Reshaping a nanobody against a cyanobacterial aspartyl protease

A methionine sat among leucines on a strand of our target, with acidic side chains scattered around it. That target was an aspartyl protease from Cyanobacteriota, possibly a single domain of it, and the binder was a nanobody. Nobody measured binding here; every structure and outcome came from computation.

The target sequence: MIHGYFGDEGQLFFEVELISADGLNMPVDTLLDTGFTGFMAINKQDLDALNWEFISEQRMRTAQGIKIFDIYLGKVILDNQEYEIPVYAGDQLTEILLGSRWLEFLPLVVNFQAGILTLG

The starting nanobody: QVQLVESGGGSVQAGGSLRLSCAASGSISSLRFVGWFRQAPGKEREGVAALRVSSGKTYYANSVKGRFTVSLDNAKNTVYLQMNSLKPEDTALYYCAAWKHPRYLWGRASSVDYWGQGTQVTVSA

Co-folded model of the target and the binder:
Amino acid sequence: MIHGYFGDEGQLFFEVELISADGLNMPVDTLLDTGFTGFMAINKQDLDALNWEFISEQRMRTAQGIKIFDIYLGKVILDNQEYEIPVYAGDQLTEILLGSRWLEFLPLVVNFQAGILTLG
Amino acid sequence: QVQLVESGGGSVQAGGSLRLSCAASGSISSLRFVGWFRQAPGKEREGVAALRVSSGKTYYANSVKGRFTVSLDNAKNTVYLQMNSLKPEDTALYYCAAWKHPRYLWGRASSVDYWGQGTQVTVSA
Repeated sequence: MIHGYFGDEGQLFFEVELISADGLNMPVDTLLDTGFTGFMAINKQDLDALNWEFISEQRMRTAQGIKIFDIYLGKVILDNQEYEIPVYAGDQLTEILLGSRWLEFLPLVVNFQAGILTLG
Repeated sequence: QVQLVESGGGSVQAGGSLRLSCAASGSISSLRFVGWFRQAPGKEREGVAALRVSSGKTYYANSVKGRFTVSLDNAKNTVYLQMNSLKPEDTALYYCAAWKHPRYLWGRASSVDYWGQGTQVTVSA
């Protein structure tokens, strides 16, 4: 189970670690976006430091409609567990997104009044 | 507000050691990370080491892993960087840094909320 925090505008943030192809661990904040149905999305400009392997292009439904993304094989640590996942990369992302695919395995608890935000 | 003041820089021969200190004024308990960046001549500022304030967990650039150790003395509000087995390519201006939100990849300075003034480290062949 990991504890997140609420952003000033009510965003749901969770910290994860990205692992580069060279083995460098990088803690990053992610924005939980249930409108994104994958595992993770990042800006293409961040891929240079990660050196992850390109897999394919995919069409993906988002809150902004269908977008085309490049897909990379990424490595992420969430709740001290390492996952190898498809990571979607796009040009216009201002946040690293954590998608609803995680919610198939990890319970999400959101209670603004109690200040509770947990995943897992 | 947090103010960061580095010390301990200097000149050393390759293979030597130095210990950098960063005295923080103000409370660092509200920040999630403290750490060190460096900038060599003609290069962009890059992340070297980071420490999570709440747990003490440490993170290192691959180029320094195994040689450098970051630590925090909460009682003194001081961040340290122990640098061992120094190489000429470690020559740089070293900056203490502190931040709340680790956006993107460390090695990008845009996430940093507070910077020190920097302390020079020079490693001779």

Numbering ran sequentially along each chain, without an antibody scheme. The methionine was the target's M26, and the nanobody's CDR3 rested L105 and W106 against it. Also in CDR3, P102 formed a backbone hydrogen bond with target D29. CDR1 and CDR2 brought R32, R52 and K57 to the target's acidic strands. Each round changed the best design so far, the parent sequence, and was compared with it.

We began with Y59W in CDR2, which was predicted to impair binding. The tyrosine had hydrogen-bonded to target E17 and lain against E17 and P27, whereas the tryptophan variant could not be placed reliably. A larger ring without the hydroxyl probably fitted that spot less well.

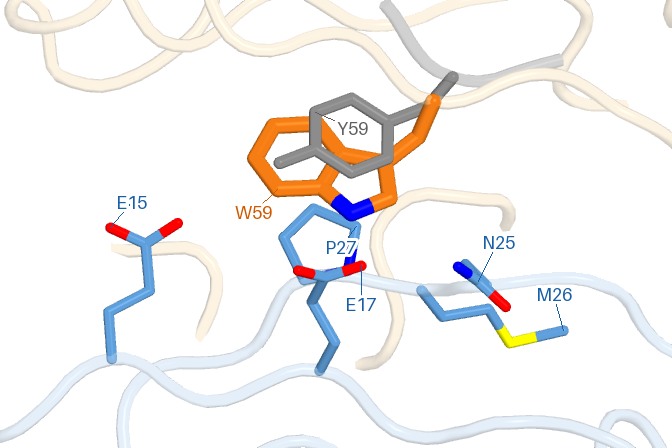
Y59W near target E17, N25 and P27, with the old side chain gray, the new one orange and target residues blue. These views use one predicted model apiece and draw its polar contacts as dashes; the text counts only contacts that most of the models share.

R32I, in CDR1, was predicted to bind much more weakly. The arginine had leaned on target Y5 and formed salt bridges with E15 and D29. No dependable complex emerged with isoleucine, which is short and uncharged and could replace neither salt bridge.

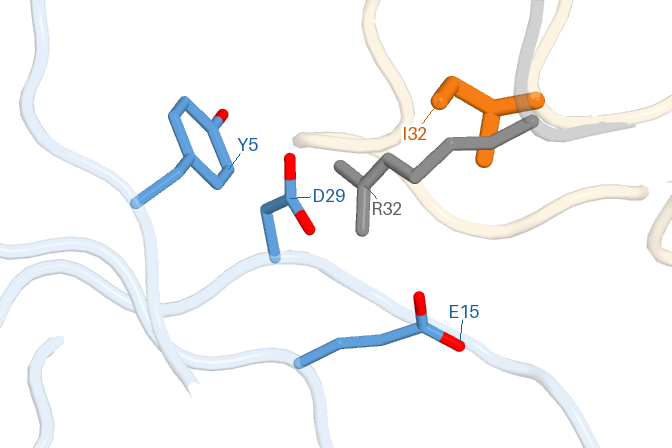
R32I laid onto the parent's pose, beside target Y5, E15 and D29.

With Y59N in CDR2, predicted affinity decreased sharply, and the binding mode was uncertain. Asparagine can donate a hydrogen bond, but it probably could neither reach target E17 nor cover P27. Together with the tryptophan result, this suggested that tyrosine's shape and hydroxyl both mattered.

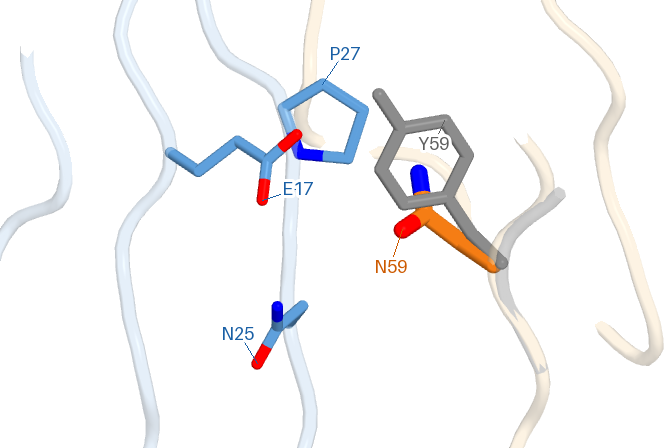
Y59N laid onto the parent's pose, near target E17, N25 and P27.

S111N, in CDR3, ranked far higher and became the parent sequence. Neither serine nor asparagine touched the target consistently. Elsewhere, the binder's R52 gained a salt bridge to target E17, while its P102 lost contact with target P27. Those shifts hardly explained so large a gain, although an effect on the loop's shape was possible.

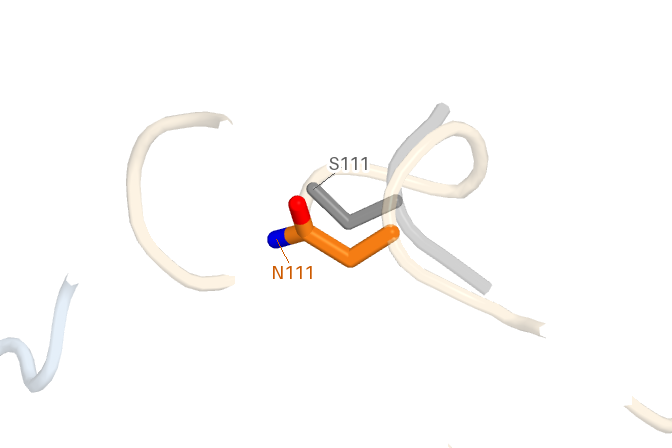
S111N, with no target residue close enough to be drawn.

H101R, also in CDR3, made a much poorer predicted binder and was dropped. Histidine had hydrogen-bonded to target Y5 and rested against it. Arginine kept the hydrogen bond, exchanged the packing for contact with target F13, and added a salt bridge to D29, while the binder's R103 lost its own contact with F13. These contacts looked reasonable and did not account for the loss.

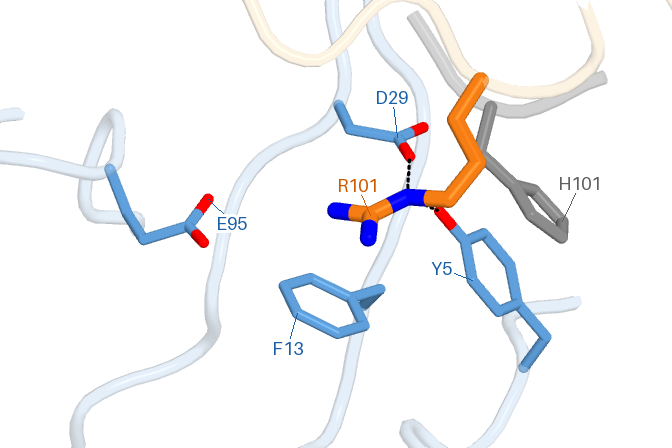
H101R among target Y5, F13, D29 and E95.

The CDR3 substitution L105N was predicted to impair binding severely. Leucine had nestled against target M26, D46 and L50, between a strand and a helix. The variant found no convincing position, plausibly because a polar amide gives up water at a cost and gains little from a largely greasy surface.

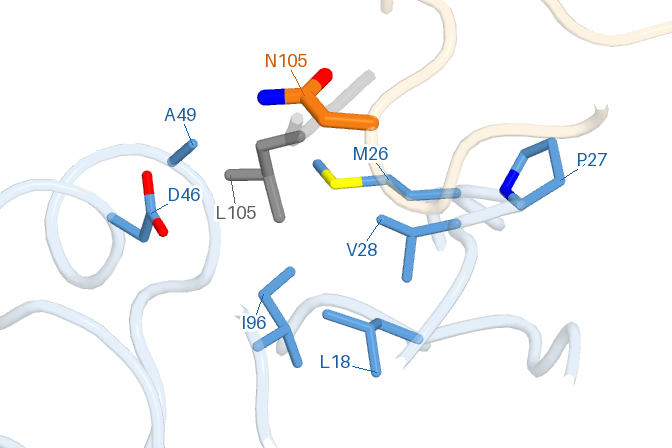
L105N laid onto the parent's pose, near target L18, M26, V28 and D46.

The next round combined F33Y in CDR1 with H101R, W106F and R108Q in CDR3. Predicted affinity increased, and all four were carried forward. Phenylalanine at 33 had touched only target P27; tyrosine also lay against E15 and hydrogen-bonded to it. R101 kept the hydrogen bond and packing that histidine had made with target Y5, added packing on F13 and D29, and formed salt bridges with D29 and E95.

F106 covered target M26 as tryptophan had, while Q108 gave up the salt bridge to D46 and only brushed that residue. The binder's R32 gained a hydrogen bond to target Y5, and its R52 let go of E17. No single substitution could claim the gain, but the arginine that had ranked so low alone was now part of a better design.

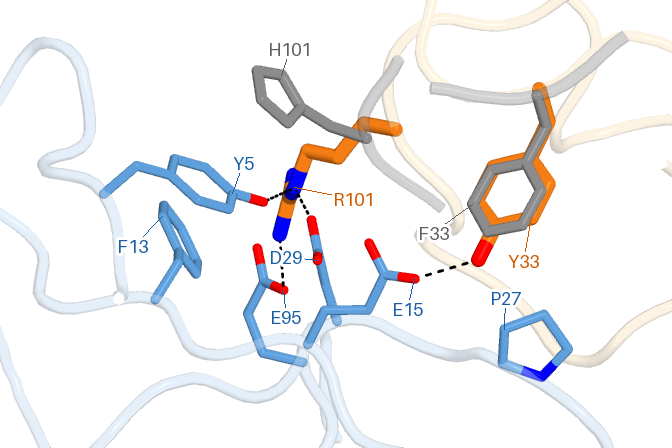
H101R and F33Y with target Y5, F13, E15, P27, D29 and E95.

R32I, R52V, R101A and L105I together ranked far lower, with no trustworthy complex. The set stripped out the arginines that paired with target E15, D29 and E95, and reshaped the side chain beside M26. Lost charge pairing was a likely cause, though the effects could not be separated.

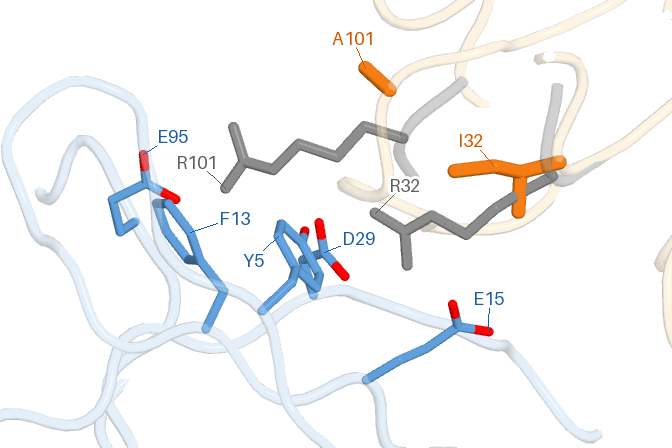
R101A and R32I laid onto the parent's pose, facing target Y5, F13, E15, D29 and E95.

Y104G, in CDR3, was predicted to bind far more weakly. In this parent the tyrosine only grazed target P27 and V28, and glycine did the same, so the contacts offered no explanation. Trading a large ring for the most flexible residue may have loosened the loop.

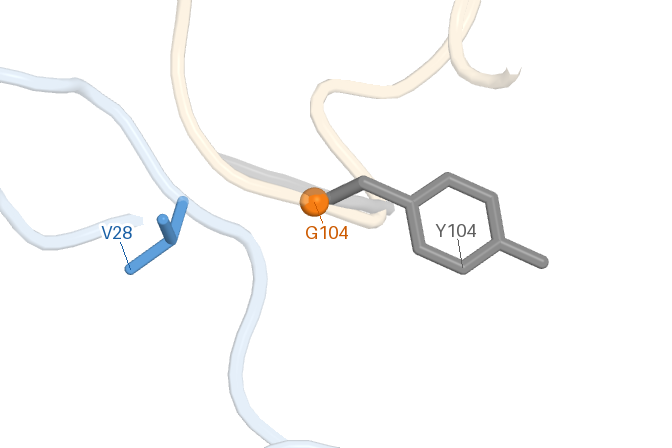
Y104G beside target V28.

The CDR1 reversion Y33F gave a poorer predicted binder. Without the hydroxyl, the ring lost its hydrogen bond and packing with target E15 and kept only P27. The binder's R101 also lost its hydrogen bond to target Y5 and its packing on F13 and D29. This round isolated the value of tyrosine in this parent, and suggested that it helped seat R101.

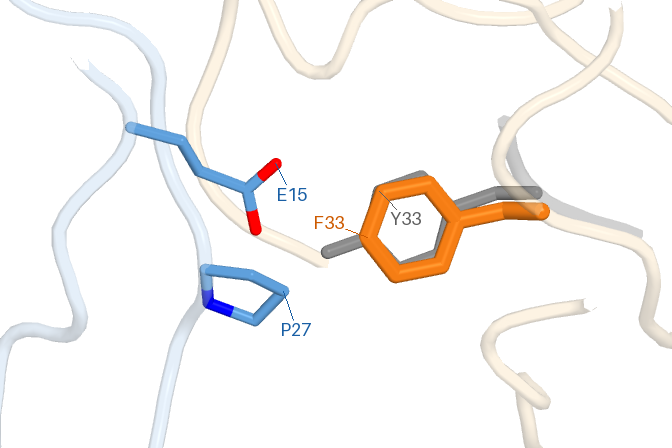
Y33F next to target E15 and P27.

For R101Y in CDR3, predicted affinity fell steeply, and the model could not settle on a complex. Tyrosine might have suited the target's aromatic Y5 and F13, but it had no positive charge for D29 and E95, and its bulky ring may have fitted poorly.

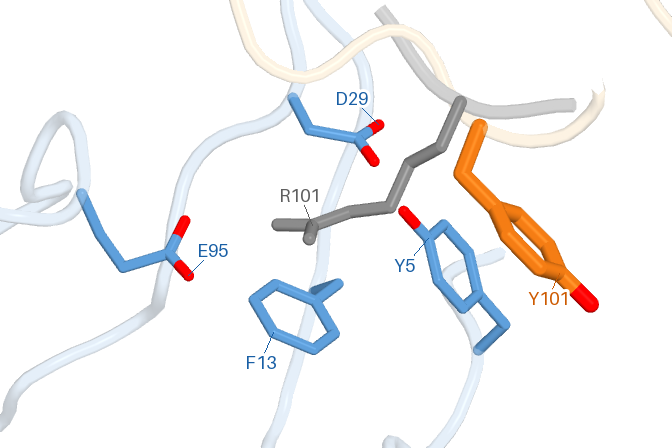
R101Y laid onto the parent's pose, among target Y5, F13, D29 and E95.

A variant carrying R32Y, Y33W, R52M and R101L was a far poorer predicted binder, and its placement was unreliable. Aromatic and greasy side chains replaced the groups that had bonded to target E15, D29 and E95. Hydrophobic bulk was apparently no substitute for those polar interactions.

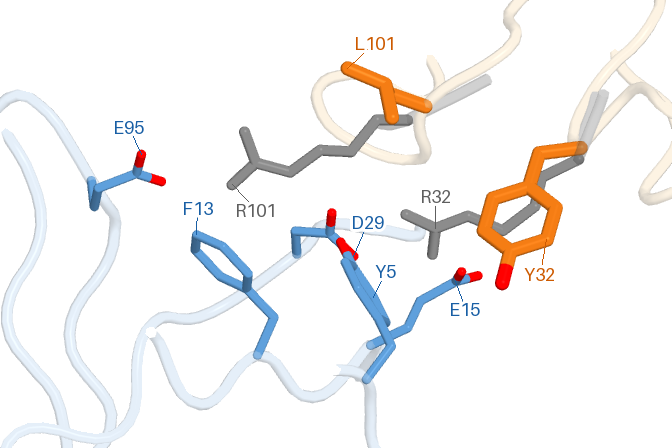
R32Y and R101L laid onto the parent's pose, near target Y5, F13, E15, D29 and E95.

Q108K, in CDR3, left predicted affinity essentially unchanged, and glutamine stayed. It had only skimmed target D46, and lysine made no lasting contact, while the binder's R101 and R103 both lost their salt bridges to target E95. A positive charge near an acid thus did not guarantee a pair, and the E95 bridges seemed dispensable here.

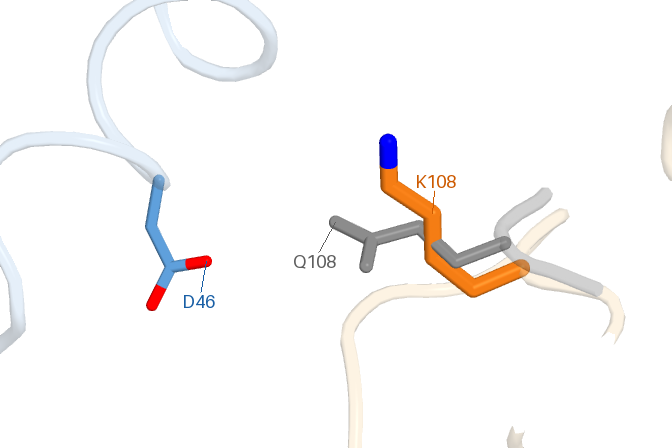
Q108K near target D46.

R101S, in CDR3, ranked much lower and yielded no credible bound arrangement. Serine was presumably too short to span target Y5, F13 and D29, and it carried no charge. Neither a large nor a small hydroxyl-bearing residue had stood in for arginine.

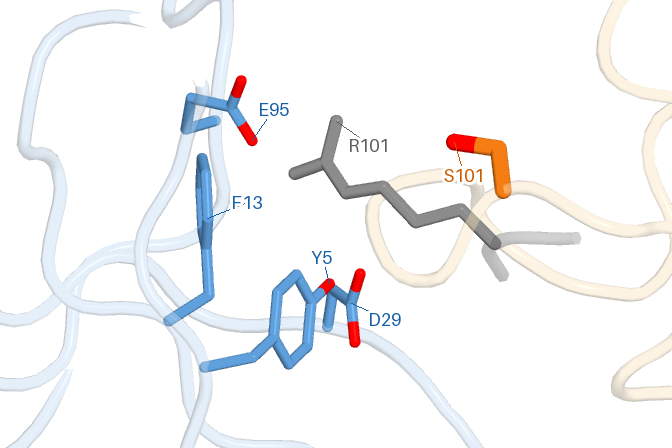
R101S laid onto the parent's pose, with target Y5, F13, D29 and E95.

Combining R32H, R52A, R103H and L105F was predicted to impair binding greatly, and left the docking uncertain. Alanine and the mostly neutral histidines replaced arginines that had paired with target E15, D29 and E95, while phenylalanine may have crowded M26. Any of these could have contributed.

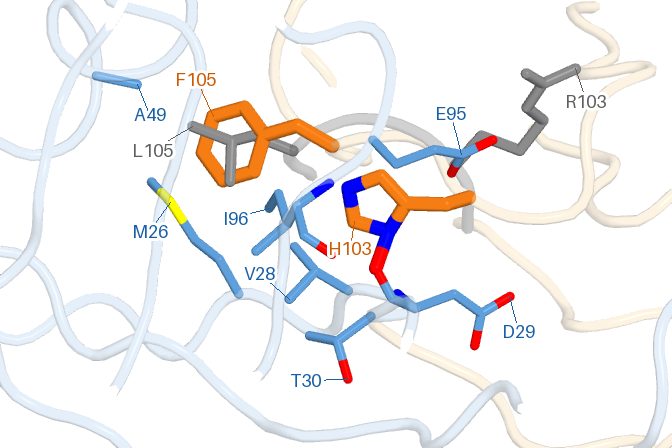
L105F and R103H near target M26, V28, D29, E95 and I96.

G107T, in CDR3, was predicted to improve binding and joined the parent sequence. Glycine had made no regular contact, and threonine just reached target M26. So light a touch explained little; the branched side chain may also have stiffened the loop beside the binder's L105 and F106.

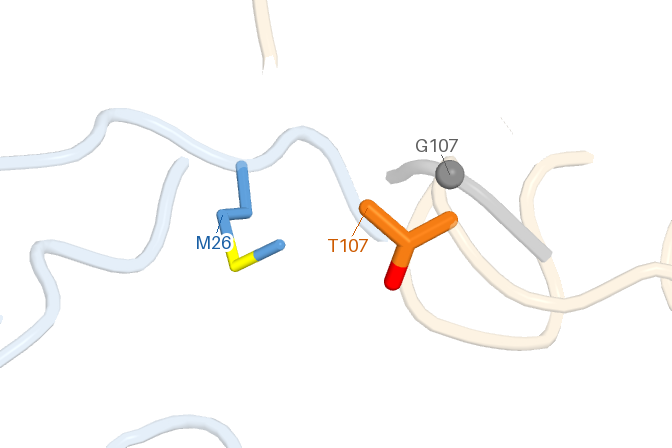
G107T beside target M26.

With R32I, Y33N, R101T and F106V, predicted affinity decreased greatly, and no well-defined complex remained. Each side chain became smaller, which probably withdrew the bonds to target Y5, E15 and D29 and thinned the cover over M26. R32I had already been costly alone, so the others could not be judged individually.

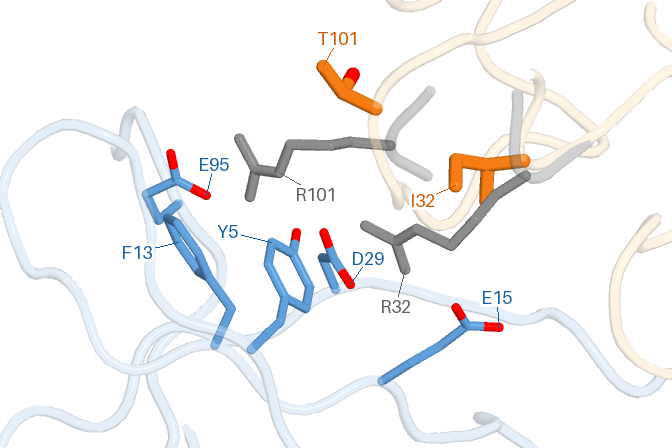
R101T and R32I laid onto the parent's pose, by target Y5, F13, E15, D29 and E95.

R52L, R101L, Y104N and L105V as a group were predicted to bind much more weakly, again without a reliable placement. They removed charges facing target E15, D29 and E95, took away the ring at 104, and shortened the side chain against M26 and L50. The loss could not be assigned to any one of them.

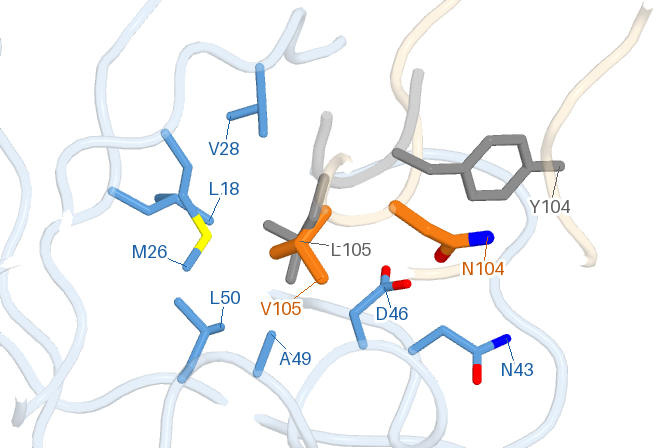
L105V and Y104N near target L18, M26, V28, D46 and L50.

The best design overall was the one that emerged from G107T. It carried F33Y, H101R, W106F, G107T, R108Q and S111N, ranked far higher than the start, and had a confidently predicted interface.

Its sequence: QVQLVESGGGSVQAGGSLRLSCAASGSISSLRYVGWFRQAPGKEREGVAALRVSSGKTYYANSVKGRFTVSLDNAKNTVYLQMNSLKPEDTALYYCAAWKRPRYLFTQASNVDYWGQGTQVTVSA

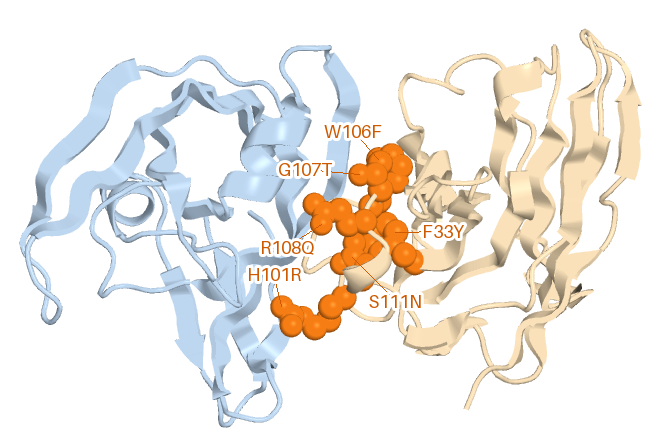
The final complex, with the target pale blue, the binder pale orange and side chains that differ from the start as orange spheres.

So what did this target want? The predictions favored long, positive side chains facing its acidic strands: binder R32 against E15 and D29, and R101 against Y5, F13 and D29. R101 paid off only alongside other substitutions, probably including Y33. The binder's R52 and K57 also paired with target E15 and E17, though neither was tested alone. Tyrosines were preferred at binder positions 33 and 59, where each could rest on target P27 and offer a hydroxyl to a glutamate.

Around target M26, the predictions favored hydrophobic cover from leucine at 105, accompanied by an aromatic ring at 106, while P102 kept its backbone bond to target D29. They also preferred Y104, T107 and N111 in CDR3, despite little or no direct contact. The changes to avoid were neutral replacements for the arginines at 32 and 101, a polar residue at 105, glycine at 104, and loss of either hydroxyl at 33 or 59.